The target is a DUF7344 domain-containing protein from Haloarcula, or possibly one domain of it: MNQHEQPAKTPQLSSEQLDTLLRALAAEPRRMIYTYLAEHDSATIAELTDVVVGWTKARGRATDACNWDETRTALHHRHLPVLAAAGIVSYDADQQTATLVSLPPSTAEVLATILELDGETDHGD

The starting binder is a nanobody: QLQLVESGGGLVQAGGSMRLSCAASRNVGDYISGWHRQAPGKQRELVAKIFFRFTDYADSVKGRFTISRDNTKNTVYLQMNSLKVEDTAVYYCAAFDYKTKELYWGQGTQVTVSS

Predicted structure:
């Protein structure tokens, strides 16, 4: 019997899981946080705040009121909890440290694809 | 401390292409790297910047210019296509340390686009 008669089942996310990941990555600060953690594995909230504020100011189109303290507060109360609820980042609020969650390879590849498509869409006209 | 050296500039005909390179004295993967330009009589302006996969471009160069980075060579590139006379400027490589707020500049390379 030919074992290639049926295509191999591609690992898939449920519609609800995909929606959760898309919502988690719908904001640029959260995409930046996730991308940074993918390279560094873990970071303090202060490091992540430096990244988000630094990119915003370096754009030349950043708001005049990009405030480090306001950004840190938003990361602590909104962005990191959103990423944690999606199961892609672990946030220890007591130590103020975020860590990349070890995900199944298929889930990690979907996340990477979403991030590349977002960037490609920005450059496509 | 961080040294940046641009190369690849020169004279090019309108409609032509050119690639600028910026060699860094050490790894710039944790910096926000970029290209700025200053035309005669104008202020220096951001052309493009890159941090990991994130890129941003001035509206005047979108679709024509592409910034990229090769971390194995500590080099940032600017591919410039469909060049226009108004792209004539000195182009500066920049690297911004978002932690210390220090901004590093190269000495610049002249790009001249003739009609």
């Amino acid at each position: 019997m030919n074992q290639h008669e049926q295509p191999a089942k591609t690992p898939q996310l449920s519609s609800e899981q995909l929606d959760t990941l898309l919502r988690a990555l719908a904001a640029e600060p959260r995409r930046m946080i996730y991308t940074y953690l993918a390279e560094h594995d873990s970071a303090t909230i202060a490091e992540l705040t430096d990244v988000v504020v630094g990119w915003t100011k370096a754009r030349g189109r950043a708001t005049d009121a990009c405030n480090w303290d306001e950004t840190r507060t938003a990361l602590h109360h909104r962005h990191l909890p959103v990423l944690a609820a999606a199961g892609i980042v672990s946030y220890d609020a007591d130590q103020q440290t975020a860590t990349l969650v070890s995900l199944p390879p298929s889930t990690a590849e979907v996340l990477a694809t979403i991030l590349e498509l977002d960037g490609e869409t920005d450059h496509g006209d | 401390q961080l040294q940046l050296v641009e190369s690849g500039g020169g004279l090019v005909q309108a409609g032509g292409s050119m690639r600028l390179s910026c060699a860094a004295s050490r790894n710039v993967g944790d910096y926000i790297s970029g290209w700025h330009r200053q035309a005669p009589g104008k202020q220096r302006e951001l052309v493009a910047k890159i941090f990991f996969r994130f890129t941003d471009y001035a509206d005047s160069v979108k679709g024509r210019f592409t910034i990229s980075r090769d971390n194995t060579k500590n080099t940032v590139y600017l591919q410039m296509n469909s060049l226009k006379v108004e792209d004539t400027a000195v182009y500066y490589c920049a690297a911004f340390d978002y932690k210390t707020k220090e901004l590093y500049w190269g000495q610049g390379t002249q790009v001249t686009v003739s009609s």

The site is largely helical and centres on target residues Arg31 to His40 and Asp50 to Arg59. From the binder's CDR2, Phe51, Phe52 and Phe54 cover a surface that includes target Thr35, Tyr36, Val51 and Trp55, while Lys49 hydrogen-bonds to that tryptophan's backbone. Ile32 of CDR1 and Phe96 of CDR3 lie against target Gly54, and binder Tyr98 meets target Asp50 and Val51. Numbering is sequential along each chain and follows no antibody scheme.

All structures and mutational effects here are computed predictions, and none has been measured. Each trial is compared with the template, the best design so far.

## Trial 1: K99N

With K99N, predicted binding is probably looser than the template's. Lys99 in CDR3 only grazes target Tyr36 and Asp50, and the asparagine variant cannot be placed reliably. A positive charge near that aspartate may help even without close contact. The lysine stays.

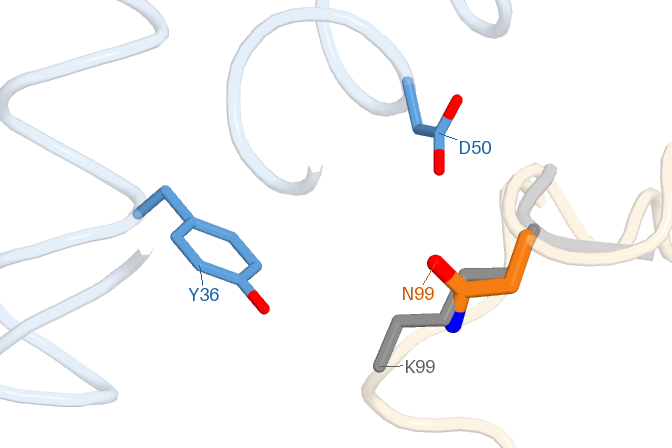
K99N, with the old side chain in gray, the new one in orange, and target Tyr36 and Asp50 in blue. Here and below, any dashes link polar atoms that lie close in one sampled model; some don't hold up in repeat predictions, and the text doesn't count them.

## Trial 2: R53G

What R53G does, basically, is leave predicted binding about where it was. Arg53 in CDR2 rests on target Leu115 and forms a salt bridge with target Glu116. Glycine can offer neither side-chain contact, which suggests that they contribute little, though the variant's pose is uncertain. The template is unchanged.

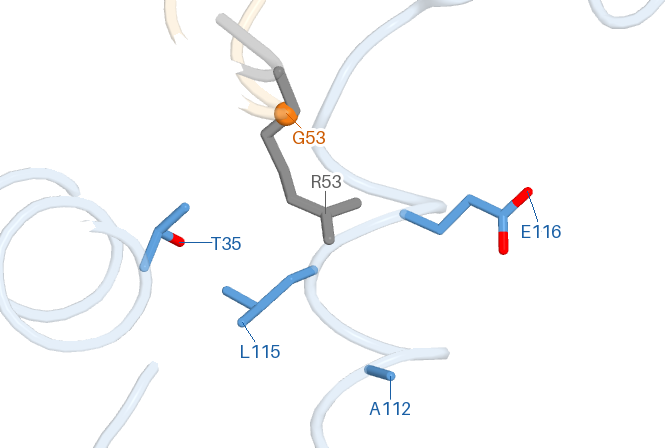
R53G with target Thr35, Ala112, Leu115 and Glu116.

## Trial 3: D30S

Computed binding strength for the D30S variant seems lower than for the template. Asp30 in CDR1 just brushes target His40, and no dependable pose emerges with serine. The carboxylate may be a better polar partner for the histidine than a short hydroxyl, so the aspartate could matter more than its light contact implies. It is retained.

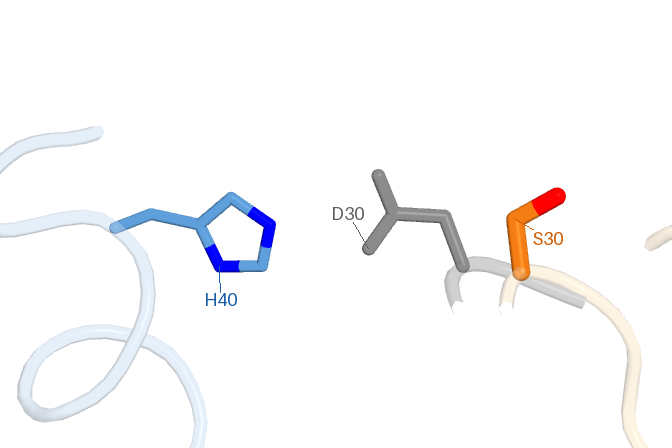
D30S with target His40.

## Trial 4: I32F

Carrying I32F, the binder is expected to attach less firmly. Ile32 in CDR1 fits against target Gly54 and Trp55. A phenyl ring may be too bulky so close to the helix, although the variant gives no trustworthy structure in which to check. Isoleucine remains.

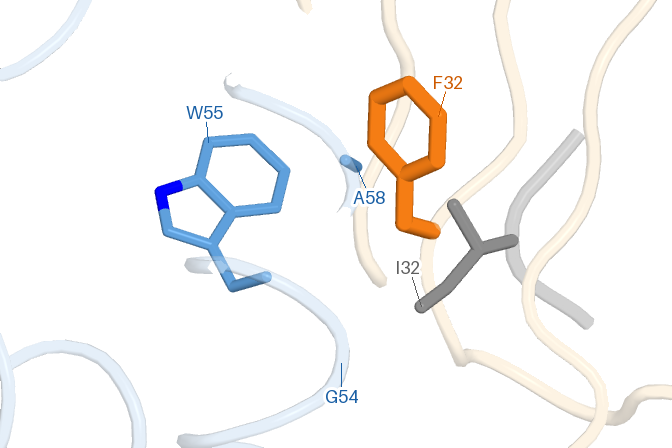
I32F with target Gly54, Trp55 and Ala58.

## Trial 5: F52D

F52D probably gives a looser complex, according to the prediction, and is dropped. Phe52 in CDR2 lies across target Thr35, Tyr36 and Glu39. The variant's placement is unresolved, but aspartate would remove most of that packing surface and put a negative charge near the glutamate. Either could account for the loss.

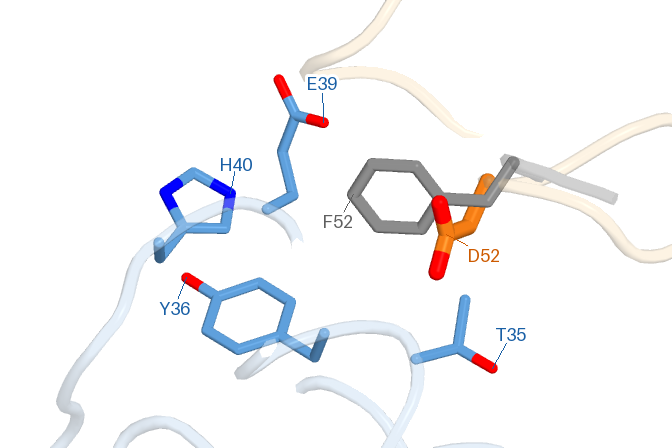
F52D, with the variant laid onto the earlier design's pose, beside target Thr35, Tyr36, Glu39 and His40.

## Trial 6: D56E

D56E essentially leaves modelled binding as it was. Asp56 in CDR2 makes only glancing contact with target Trp55 and Arg59. The longer glutamate comes near the like-charged target Glu28, and binder Arg53 loses its contact with target Leu115. Neither change appears to cost much, and the template keeps its aspartate.

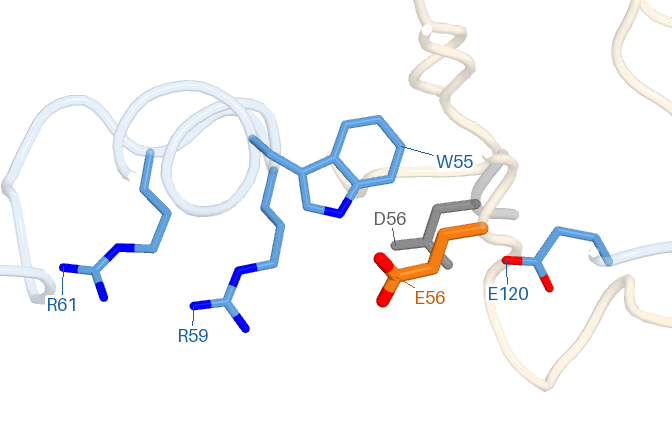
D56E with target Trp55, Arg59, Arg61 and Glu120.

## Trial 7: F54T

Predicted affinity seems higher with F54T, and this variant becomes the template. Phe54 in CDR2 contacts target Arg31, Met32, Thr35 and Trp55. Threonine keeps the methionine and tryptophan contacts and adds a hydrogen bond to target Thr35. The binder also repositions: its Arg53 moves from target Leu115 to Ala112, and its Asp56 approaches the like charge of target Glu28. A compact side chain with both a methyl and a hydroxyl may suit this partly polar spot better than a large ring.

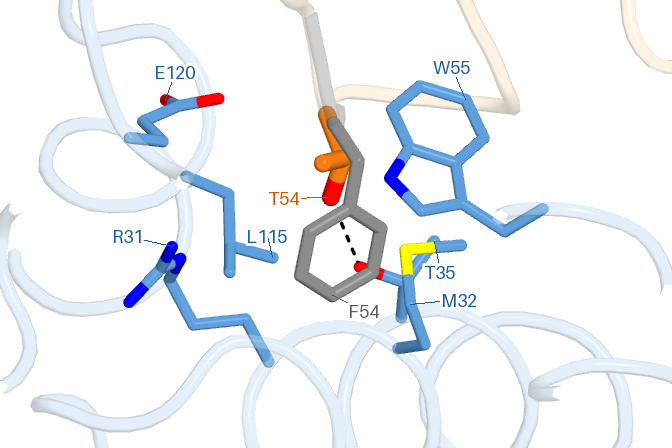
F54T, with the old binder laid onto the new pose, beside target Arg31, Met32, Thr35, Trp55, Leu115 and Glu120.

## Trial 8: K101D

With K101D, the binder is predicted to hold on far less firmly, so lysine is kept. Lys101 in CDR3 has no consistent partner on the target in this template, and the variant has no well-defined pose, so the contacts do not explain the result. Reversing a positive charge against an acidic target is one possible cause.

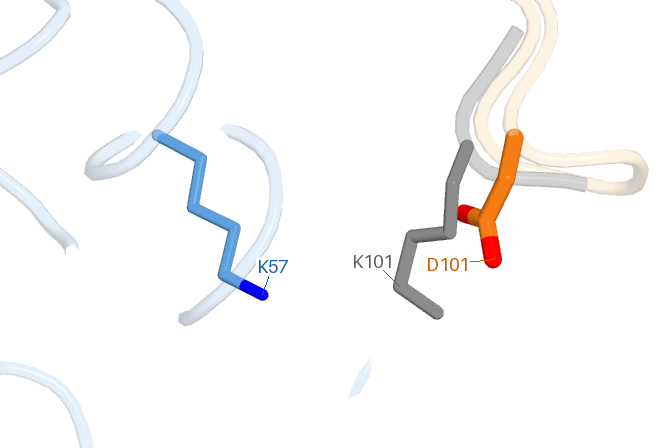
K101D, with the variant laid onto the earlier design's pose, shown with target Lys57.

## Trial 9: F96Q

The F96Q variant is probably a far looser binder than the template, as modelled, and is set aside. Phe96 in CDR3 sits on target Gly54, where the absence of a side chain exposes a flat patch of helix. A ring covers such a patch well, and flexible, polar glutamine presumably cannot, though its position remains uncertain.

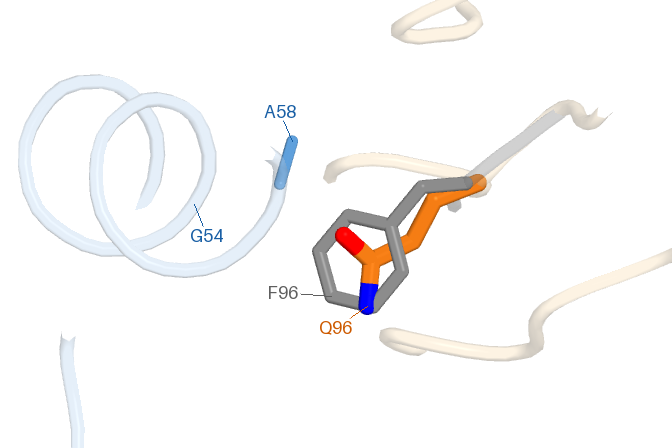
F96Q, with the variant laid onto the earlier design's pose, beside target Gly54 and Ala58.

## Trial 10: F96Y

What F96Y does is boost predicted binding by a large margin, and it joins F54T in the template. Tyrosine lies on target Gly54 just as phenylalanine does, so the contacts leave the size of the gain unexplained. The hydroxyl may suit a partly exposed edge of the interface, but no new hydrogen bond to the target appears.

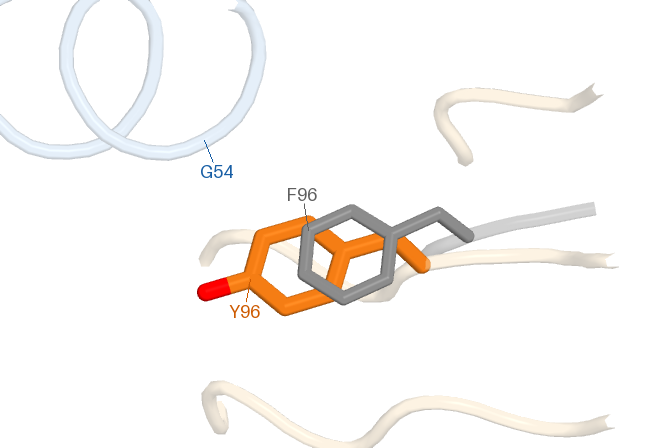
F96Y with target Gly54.

## Trial 11: F51L

Modelled binding strength looks far lower for F51L than for the template. Phe51 in CDR2 now nestles among target Met32, Tyr36, Val51 and Trp55, whereas leucine scarcely reaches target Asp50 and Val51. The binder moves, and its Asp56 loses both a contact with target Trp55 and a salt bridge to target Arg59. Binder Tyr98 also comes off target Asp50. The ring seems to anchor the pose by filling a hydrophobic pocket, and it stays.

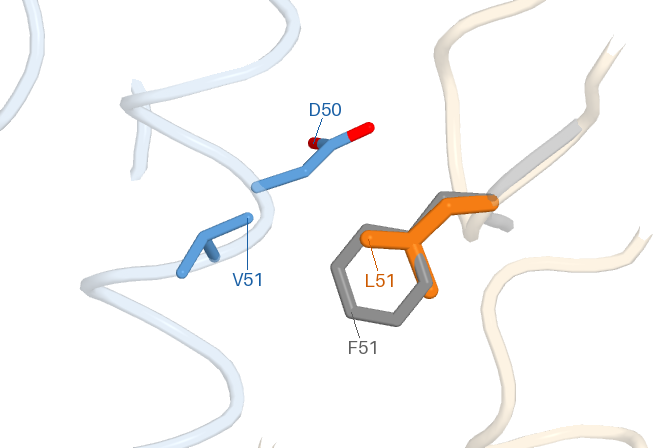
F51L, with the old binder laid onto the new pose, beside target Asp50 and Val51.

## Trial 12: F51H

Carrying F51H, the binder is expected to grip far less firmly, and the template stands. Histidine yields no credible pose to compare with phenylalanine's fit among target Met32, Tyr36, Val51 and Trp55. It is flat but smaller and more polar. Together with the leucine result, this suggests that the pocket needs both a broad ring and a nonpolar surface.

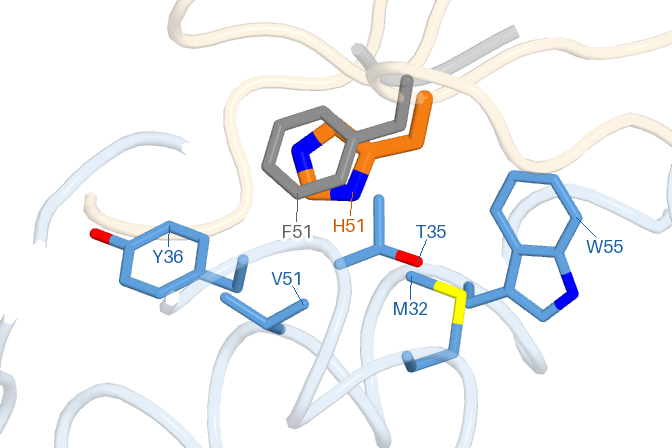
F51H with target Met32, Thr35, Tyr36, Val51 and Trp55.

## Trial 13: T54Y

For T54Y, the prediction is a probably looser complex. Binder Thr54 touches target Met32 and Trp55 and hydrogen-bonds to target Thr35. Tyrosine keeps the first two contacts, reaches target Asp118, and both packs against and hydrogen-bonds to target Glu28 and Arg31. However, the bond to target Thr35 goes, as does the salt bridge from binder Asp56 to target Arg59. As with phenylalanine, a large ring here may keep the loop from seating well, however much it touches. Threonine is retained.

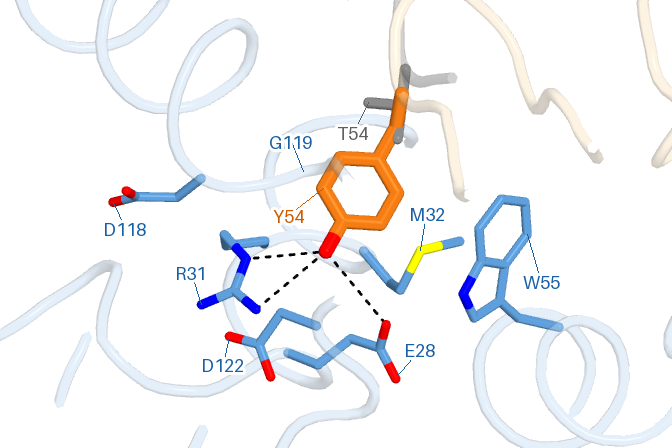
T54Y with target Glu28, Arg31, Met32, Trp55, Asp118, Gly119 and Asp122.

## Trial 14: Y96T

The basic effect of Y96T is a steep drop in computed binding. Binder Tyr96 covers target Gly54, while the threonine variant cannot be positioned with any certainty. Threonine's hydroxyl is apparently no substitute, and, as with glutamine, the likely loss is the aromatic face. Tyrosine stays.

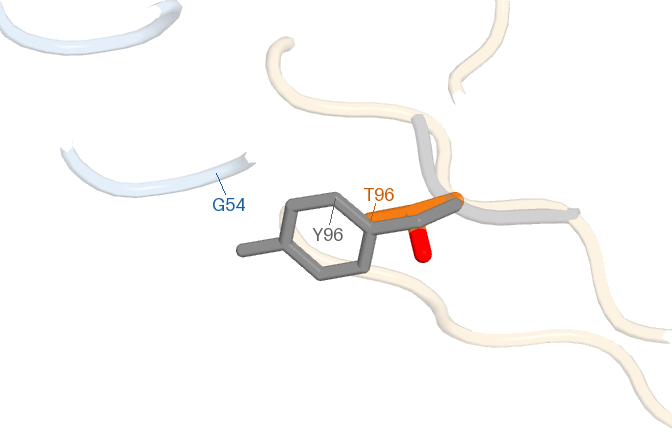
Y96T, with the variant laid onto the earlier design's pose, beside target Gly54.

## Trial 15: F52K

Predicted affinity appears far lower with F52K, which is not carried forward. In this template, binder Phe52 leans on target Thr35, Glu39 and His40. Lysine keeps the first two and even forms a salt bridge with the glutamate, but it leaves target His40, which also loses its hydrogen bond to binder Asp30. Since both charges fare poorly here, ring packing probably matters more than charge pairing.

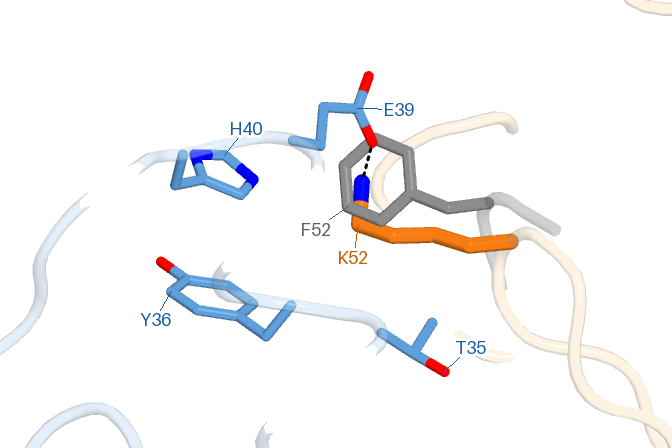
F52K with target Thr35, Tyr36, Glu39 and His40.

## Trial 16: L103F

With L103F, the binder is predicted to attach more firmly, and the mutation is kept. Leu103 in CDR3 makes no lasting contact, whereas phenylalanine reaches target Ala58 and Gly60, where the helix gives way to a loop. Binder Tyr96 gains contacts with target Lys57 and Ala58, and binder Thr54 settles against target Thr35. This broader packing seems to outweigh the loss of binder Tyr98's contact with target Tyr36 and of a salt bridge that the template forms between binder Lys101 and target Asp50.

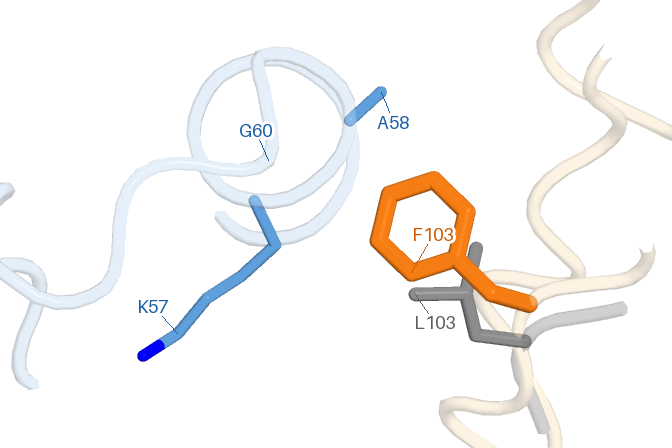
L103F with target Lys57, Ala58 and Gly60.

## What the predictions favor

The best design in the series carries F54T+F96Y+L103F. Its modelled interface is confident, and it is predicted to bind far better than the start.

Its sequence is: QLQLVESGGGLVQAGGSMRLSCAASRNVGDYISGWHRQAPGKQRELVAKIFFRTTDYADSVKGRFTISRDNTKNTVYLQMNSLKVEDTAVYYCAAYDYKTKEFYWGQGTQVTVSS

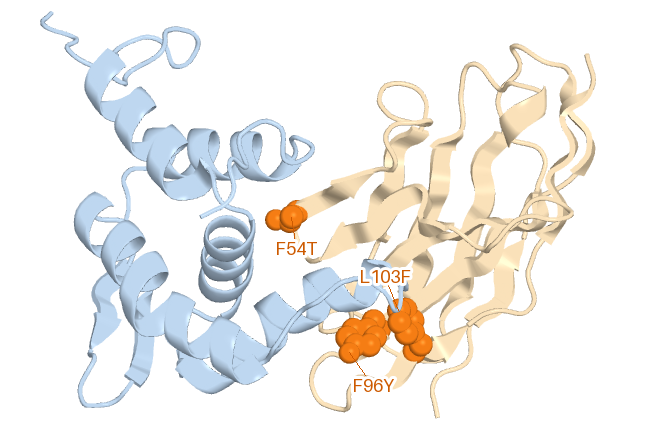
The whole final complex, with the target in pale blue, the binder in pale orange and the side chains of F54T+F96Y+L103F as orange spheres.

The predictions favor aromatic rings at particular places along the target's helices. Binder Phe51 fills the pocket of target Met32, Tyr36, Val51 and Trp55, and binder Phe52 covers target Thr35, Glu39 and His40. Position 96 needs a ring over target Gly54, preferably tyrosine, and phenylalanine at 103 extends the interface to target Ala58 and Gly60. Smaller side chains do better at two other binder positions: threonine at 54, hydrogen-bonded to target Thr35, and isoleucine at 32.

The predictions also favor keeping binder Asp30, Lys99 and Lys101, despite their light or variable contacts, while R53G and D56E are tolerated without benefit. The binder changes to avoid are leucine or histidine at 51, either charge at 52, loss of the ring at 96, bulky rings at 32 or 54, and charge reversal at 101.